The target is a phenol degradation protein from Pseudomonadota, or possibly one domain of it. Its binding site consists of exposed β-strands and neighbouring loops, approached here by an 89-residue minibinder.

Target sequence: MVSGPRLEISTTTLLELNSPNHATRYHSGAVAVLDYLIGYAIDRRVQLGVQGTVLKQFTDDTQAGVKVASDGFRGQSVAIGPQLRVMWGPASGVVVKYQHEFAVRNRPRGDKLWVQFSFPL

Starting binder: GENYLAILLSIEPPPDDDDPDRLYLVFTFLLHFVEDRDYPAEIYLQKLLDAAGSGVLGFSPRIRIDDDGNVRVRRREGPPPEALLHRFF

Co-folded model of the target and the binder:
């Protein structure tokens, strides 16, 4: 019998705030991150979707009170790609996400592969 | 290019709230295939060394639409495991 959602729209908005590193006096700026997923359940075991991440640092990095680099070393990144979720038990499954990154500044740029396994305890 | 592998092991509350007392063991693997960077590596290394001491505040609504068109809204408690890795990679 079919039950549960066919369509999923999930978001996570994160605000990262950093304290200074006492040993180096480096202080990373504040970062906002948005993760999103639009997913569709093909059947009870399998969901296919599109997901992505937007990351933007909105305050400068400083070291010993001095701005790092000419732009405060502010990071940004935009990523998008497919996601697959497969459940093989009531509480067990895997999520695979592939992301291509663009609009990247002051961060490593490329592609990401995420694999996440879950098991009940 | 460069390739980075991160592995995170975490114990998480249920992704759905079917059994709120049950805990899940979650393995998170991230492989980052880095093609380039537009900054000196020394600056990024300094930032990575500074990563401990972060505070993260998050909000994670989940909207699901069932077979009958009913809309359900749920909220994940705390940041997902992926949040711990975005700073590094």
């Amino acid at each position: 019998m079919v039950s549960g959602p066919r369509l999923e729209i999930s978001t996570t908005t994160l605000l990262e705030l950093n304290s200074p590193n006492h040993a180096t006096r480096y202080h990373s700026g504040a970062v906002a991150v948005l993760d999103y997923l639009i997913g569709y359940a093909i059947d009870r075991r399998v969901q296919l979707g599109v997901q992505g991440t937007v990351l933007k640092q909105f305050t400068d990095d400083t070291q010993a009170g001095v701005k790092v680099a000419s732009d405060g070393f502010r990071g940004q990144s935009v990523a998008i790609g497919p996601q697959l979720r497969v459940m093989w038990g009531p509480a067990s499954g895997v999520v695979v996400k592939y992301q291509h990154e663009f609009a990247v500044r002051n961060r490593p740029r490329g592609d990401k592969l995420w694999v996440q396994f879950s098991f009940p305890l | 290019g460069e390739n980075y592998l991160a592995i995170l092991l975490s114990i998480e509350p249920p992704p759905d709230d079917d059994d709120p007392d049950r805990l899940y063991l979650v393995f998170t693997f991230l492989l980052h295939f880095v093609e380039d960077r537009d900054y000196p590596a020394e600056i990024y290394l300094q930032k990575l060394l500074d990563a401990a001491g972060s505070g993260v505040l998050g909000f994670s609504p989940r909207i699901r639409i069932d077979d009958d068109g009913n809309v359900r809204v749920r909220r994940r408690e705390g940041p997902p495991p992926e949040a711990l890795l975005h700073r590094f990679f």

In the starting model, the binder's second strand pairs with target residues 109–121 and its third with target residues 6–17, while its first helix lies against the loops bearing target Y26 and F73. All structures and binding outcomes here come from prediction, and none has been measured.

The first design, F89E, leaves predicted binding unchanged. At the binder's C-terminus, phenylalanine makes a backbone hydrogen bond to target K112. Glutamate instead forms salt bridges with target R107 and K112, but it also approaches target E101, so attraction and repulsion may cancel. The starting binder is retained.

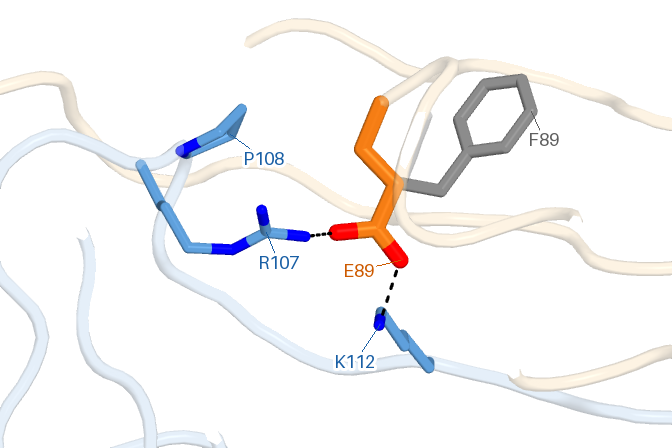
F89E beside target R107, P108 and K112, with the old side chain gray, the new one orange and target residues blue. These views use one predicted model apiece and draw its polar contacts as dashes; the description keeps to bonds found in a majority of the models.

With F33Y+I43L, the modelled interface improves. In the second strand, tyrosine keeps the backbone pairing with target D111, though it loses phenylalanine's side-chain contact there. In the first helix, leucine touches target V68 as well as F73, which isoleucine already reaches. Fuller coverage of this hydrophobic patch is a plausible cause, but the two mutations cannot be credited separately. Both are carried forward.

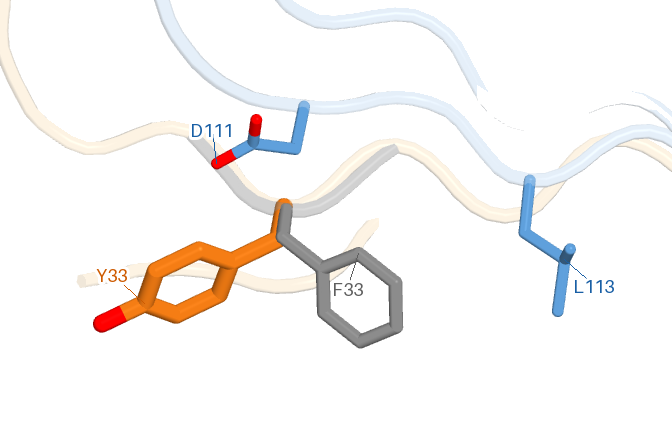
F33Y with target D111 and L113.

R64K makes no difference to predicted binding. Lysine in the third strand still lies against target P5 and E8, with the like charge of target R85 nearby, but it gives up arginine's salt bridge to E8. That bridge appears dispensable, although arginine stays in the design.

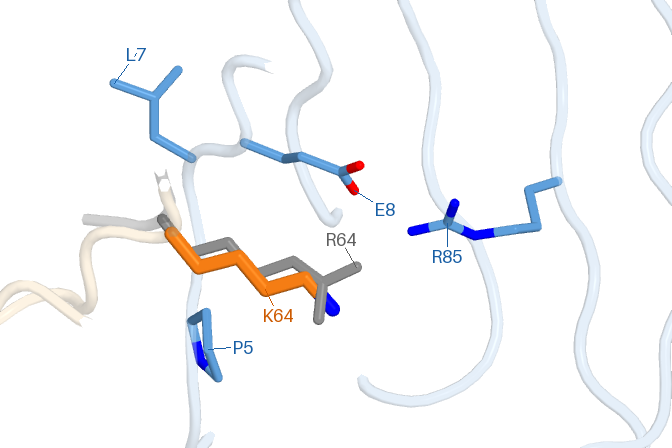
R64K among target P5, L7, E8 and R85.

L25D+L43A is predicted to weaken binding. Aspartate in the second strand preserves the backbone pairing with target F119 and the contact with L121, but sets a charge against nonpolar side chains. Alanine in the helix still touches target F73 and falls short of V68. Either loss of hydrophobic character could be responsible, and both mutations are dropped.

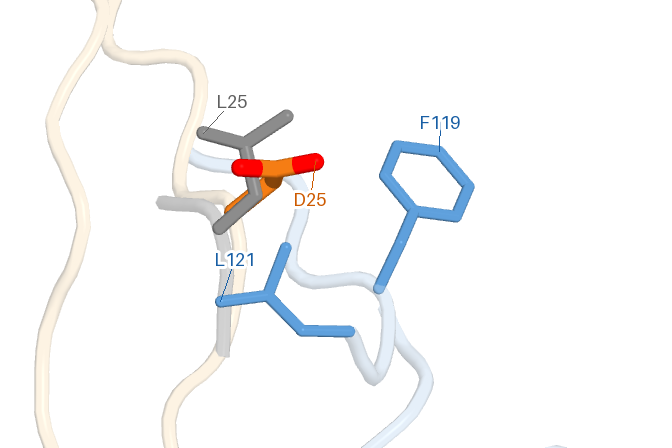
L25D next to target F119 and L121.

Predicted binding is unchanged by L31A. Leucine and alanine both pair with target L113 through the backbone of the second strand, which suggests that the interface has little need for a large side chain here. The best design so far keeps its leucine.

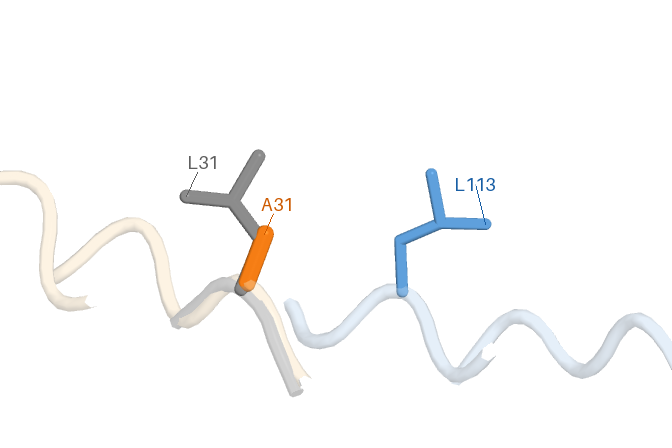
L31A opposite target L113.

For Y44R+R87N, the modelled interface is about as good as before. Arginine in the first helix maintains tyrosine's contacts with target F73 and P108, while bringing a positive charge near target R107. In the second helix, asparagine replaces a salt bridge to target E16 with a hydrogen bond and loses the links to target N18 and R107. These apparent sacrifices cost little, but neither mutation is adopted.

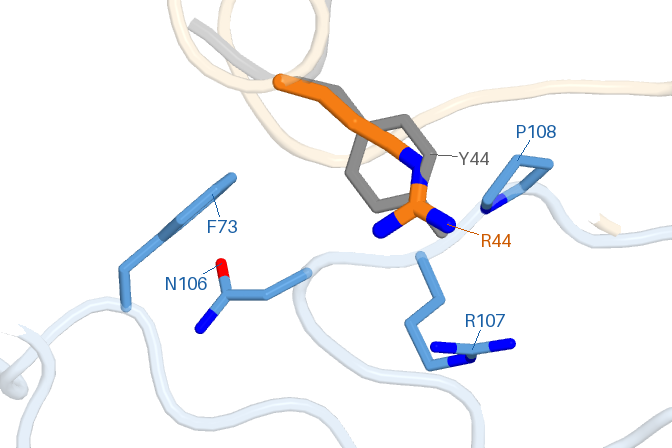
Y44R with target F73, N106, R107 and P108.

Q46R is expected neither to help nor to hurt. Glutamine in the first helix rests against target Y26 and hydrogen-bonds to target Q63, whereas arginine finds no consistent partner. Those contacts therefore seem replaceable, though glutamine is retained.

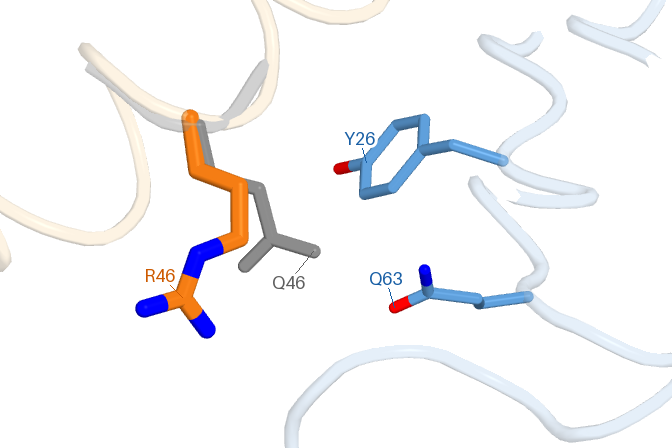
Q46R near target Y26 and Q63.

T28H also leaves predicted binding where it was. Threonine in the second strand touches target W114 and hydrogen-bonds to Q116. Histidine keeps the hydrogen bond and leans on Q116 instead of W114, apparently an even exchange between polar side chains. It is not taken forward.

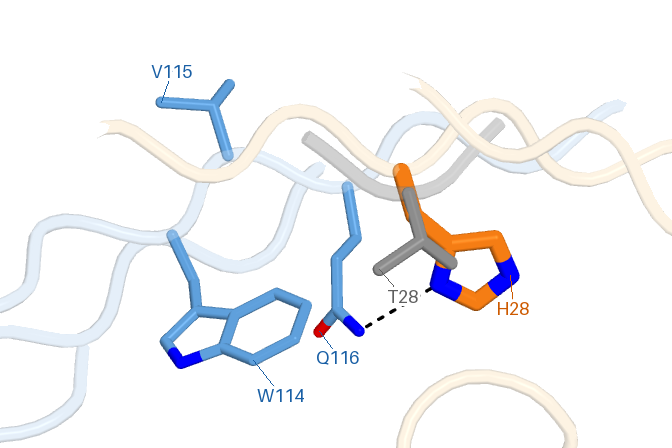
T28H alongside target W114, V115 and Q116.

The pair L57I+F89Y has no clear effect on the modelled interface. Isoleucine continues the third strand's backbone pairing with target L15. The terminal tyrosine only grazes target P108 and K112 and lacks the earlier backbone hydrogen bond to K112. Together with F89E, this suggests a tolerant C-terminus, and both mutations are set aside.

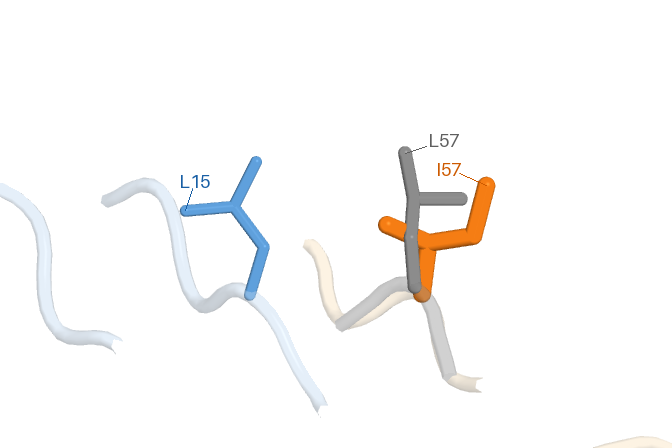
L57I opposite target L15.

P61I is predicted to strengthen binding. Both residues pair with the backbone of target T11, and no new contact accounts for the gain. The likely explanation is conformational: proline has no amide hydrogen and fits poorly within a β-strand, while isoleucine favors extended structure and could make the third strand a more regular partner. It joins F33Y+I43L in the best design so far.

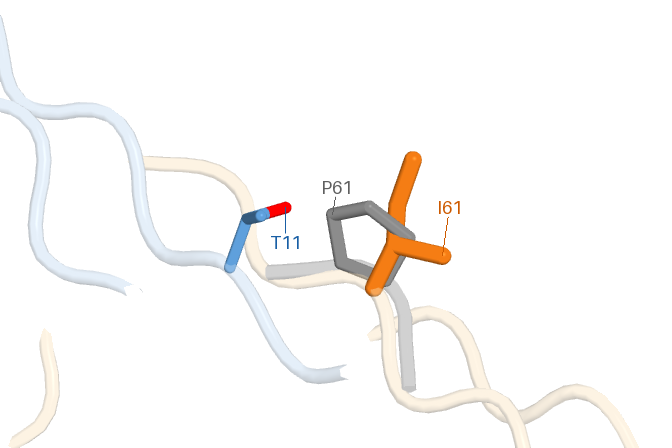
P61I across from target T11.

With G58N+I63F, predicted binding is unchanged. Asparagine makes firmer contact with target L14 than glycine does. Further along the third strand, the backbone partner of position 63 switches from target I9 to T11, and binder G53 loses its pairing with target S19. The strand seems to shift register without net benefit, so neither mutation is kept.

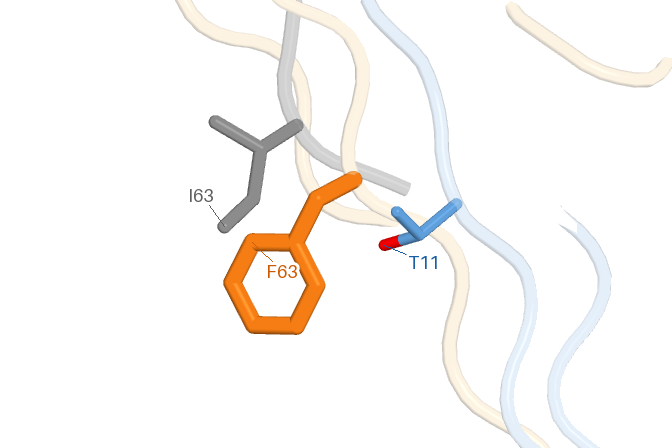
I63F with target T11, the old binder superimposed on the new pose.

L57I, now on its own, leaves the modelled interface no better and no worse. Isoleucine adds a side-chain contact with target L15 to the existing backbone pairing. Either aliphatic residue appears to suit the position, and leucine remains.

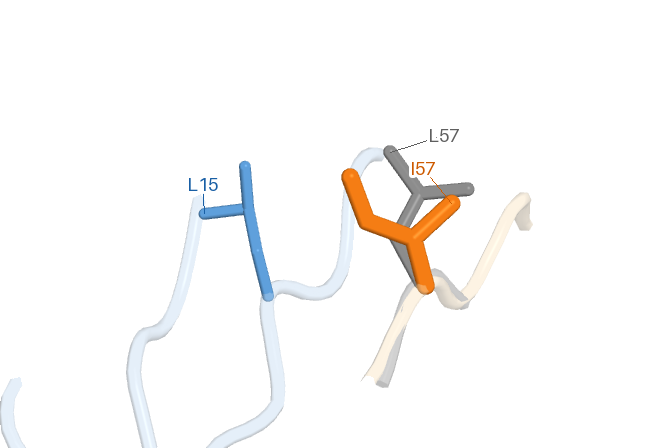
L57I alone, beside target L15.

Predicted binding is reduced by L31D+I63E. Aspartate still pairs with the backbone of target L113, while glutamate pairs with target T11 in place of I9. A similar shift accompanies G58N+I63F without penalty, and alanine is tolerated at 31, so neither the shift nor the loss of leucine's bulk is a sufficient explanation. Introducing charge at hydrophobic strand positions is a likelier cause, though either mutation could be to blame. Both are discarded.

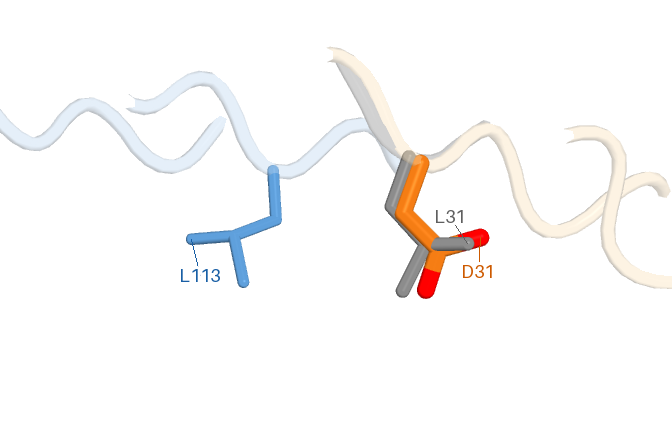
L31D facing target L113.

E35Y produces no appreciable change in predicted binding. Near the end of the second strand, tyrosine removes a negative charge from beside target D111, preserves the backbone pairing with R109 and the contact with G110, and also rests against R109. Meanwhile, binder D50 and A52 lose contacts around target N21, perhaps offsetting any local gain. Glutamate stays.

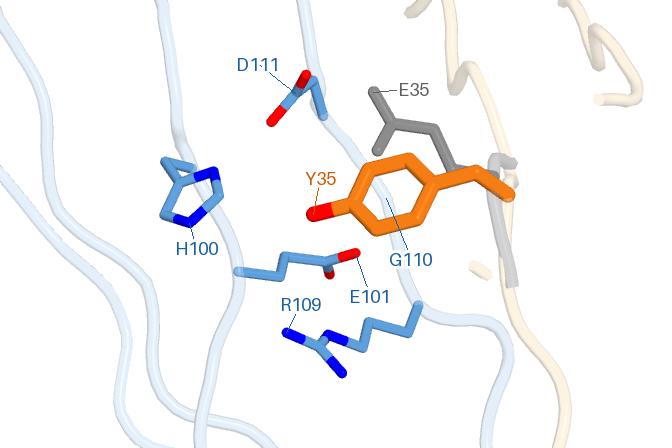
E35Y amid target H100, E101, R109, G110 and D111.

The modelled interface improves with P80F. Proline, in the loop before the second helix, touches only target T12. Phenylalanine spans T12 and L14, taking over the L14 contact from binder P79, and binder S60 gains a hydrogen bond to the backbone of target T11. The broad ring probably covers the face of this strand more effectively, and the mutation is carried forward.

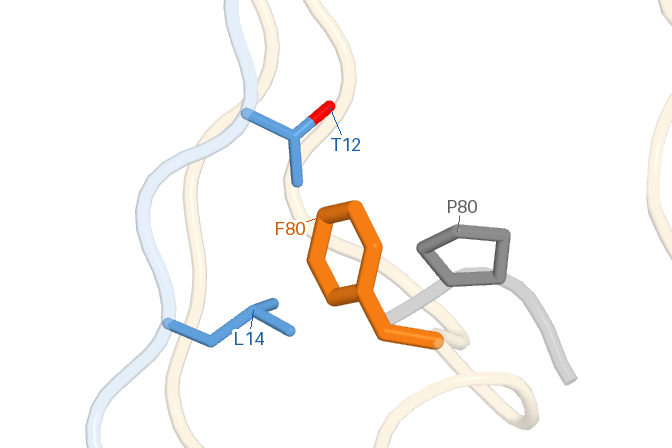
P80F with target T12 and L14.

D50N leaves predicted binding unchanged. Like aspartate, asparagine in the first helix hydrogen-bonds to target T24, touches T24 and Y26, and uses its backbone to bond to N21. This polar site seems indifferent to the negative charge, and aspartate is retained.

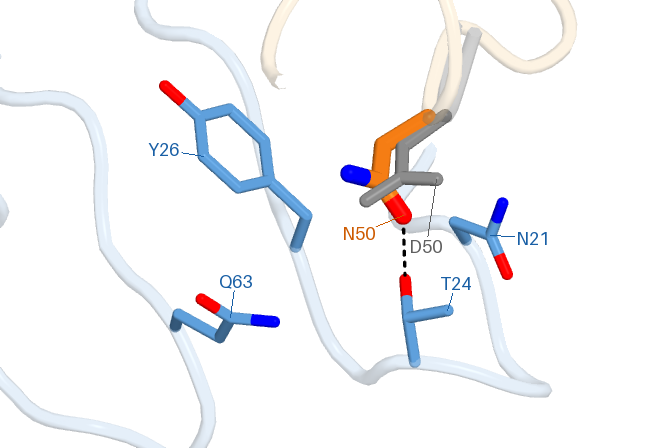
D50N near target N21, T24, Y26 and Q63.

Swapping one aliphatic residue for another in I61L is not expected to alter binding. The backbone pairing with target T11 persists. This fits the idea that the earlier gain comes from replacing proline more than from isoleucine's particular shape. The design keeps I61.

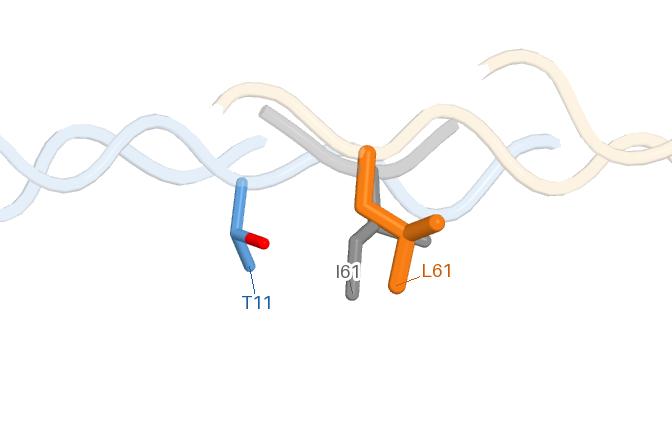
I61L opposite target T11.

Q46G is expected to hurt binding. Glycine loses the contacts with target Y26 and Q63, and binder S60 loses its hydrogen bonds to target T11 and T12. Since arginine gives up the same Y26 and Q63 contacts without penalty, glycine's flexibility is the more plausible problem, as it could loosen the first helix. Glutamine is kept.

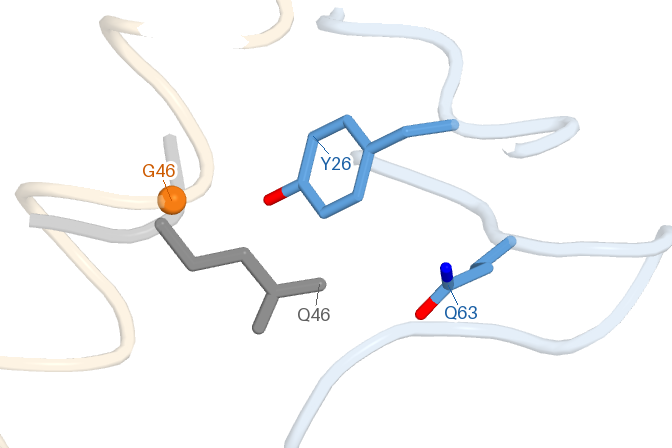
Q46G with target Y26 and Q63.

With L23F, predicted binding holds steady. This loop residue, just before the second strand, pairs with target L121 through its backbone in both versions. The aromatic ring adds no target contact and is not adopted.

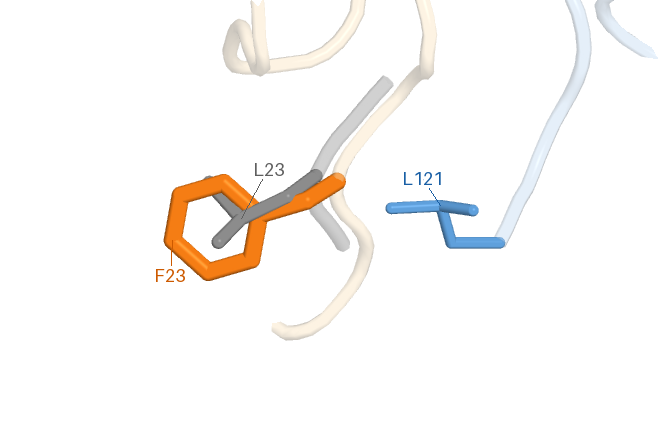
L23F beside target L121.

The best design overall is F33Y+I43L+P61I+P80F. Its predicted binding is far better than that of the starting binder, and its interface is modelled with confidence.

Final binder: GENYLAILLSIEPPPDDDDPDRLYLVFTFLLHYVEDRDYPAELYLQKLLDAAGSGVLGFSIRIRIDDDGNVRVRRREGPFPEALLHRFF

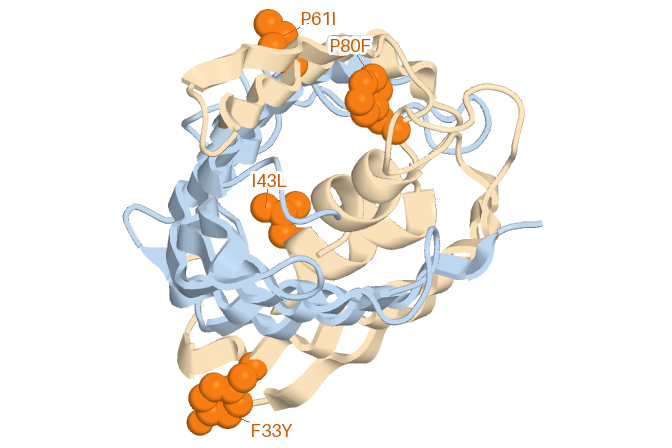
The whole final complex, with the target pale blue, the binder pale orange and side chains that differ from the start shown as orange spheres.

The predictions favor a binder that pairs with both target strand edges, using binder residues 23–36 along target 109–121 and binder residues 53–65 along target 6–19. Much of this recognition runs through the backbone, so side chains should support a regular strand. Isoleucine or leucine is preferred to proline at binder position 61. Uncharged residues are the safer choice at 25, 31 and 63, where acidic replacements appear only in designs with reduced predicted binding, although each is tested in a pair.

Around the strands, the models favor hydrophobic cover: an aromatic ring at binder position 80 over target T12 and L14, and probably leucine at 43 over target V68 and F73, a gain seen only together with tyrosine at 33. Binder position 46 accepts glutamine or arginine, both comfortable in a helix, but glycine should be avoided there. Binder positions 28 and 50 accept the alternative hydrogen-bonding residues tried, while adding salt bridges at 89 or losing them at 64 and 87 makes little predicted difference. Well-formed strands, an intact helix and covered nonpolar surface appear to matter more than extra charge pairs.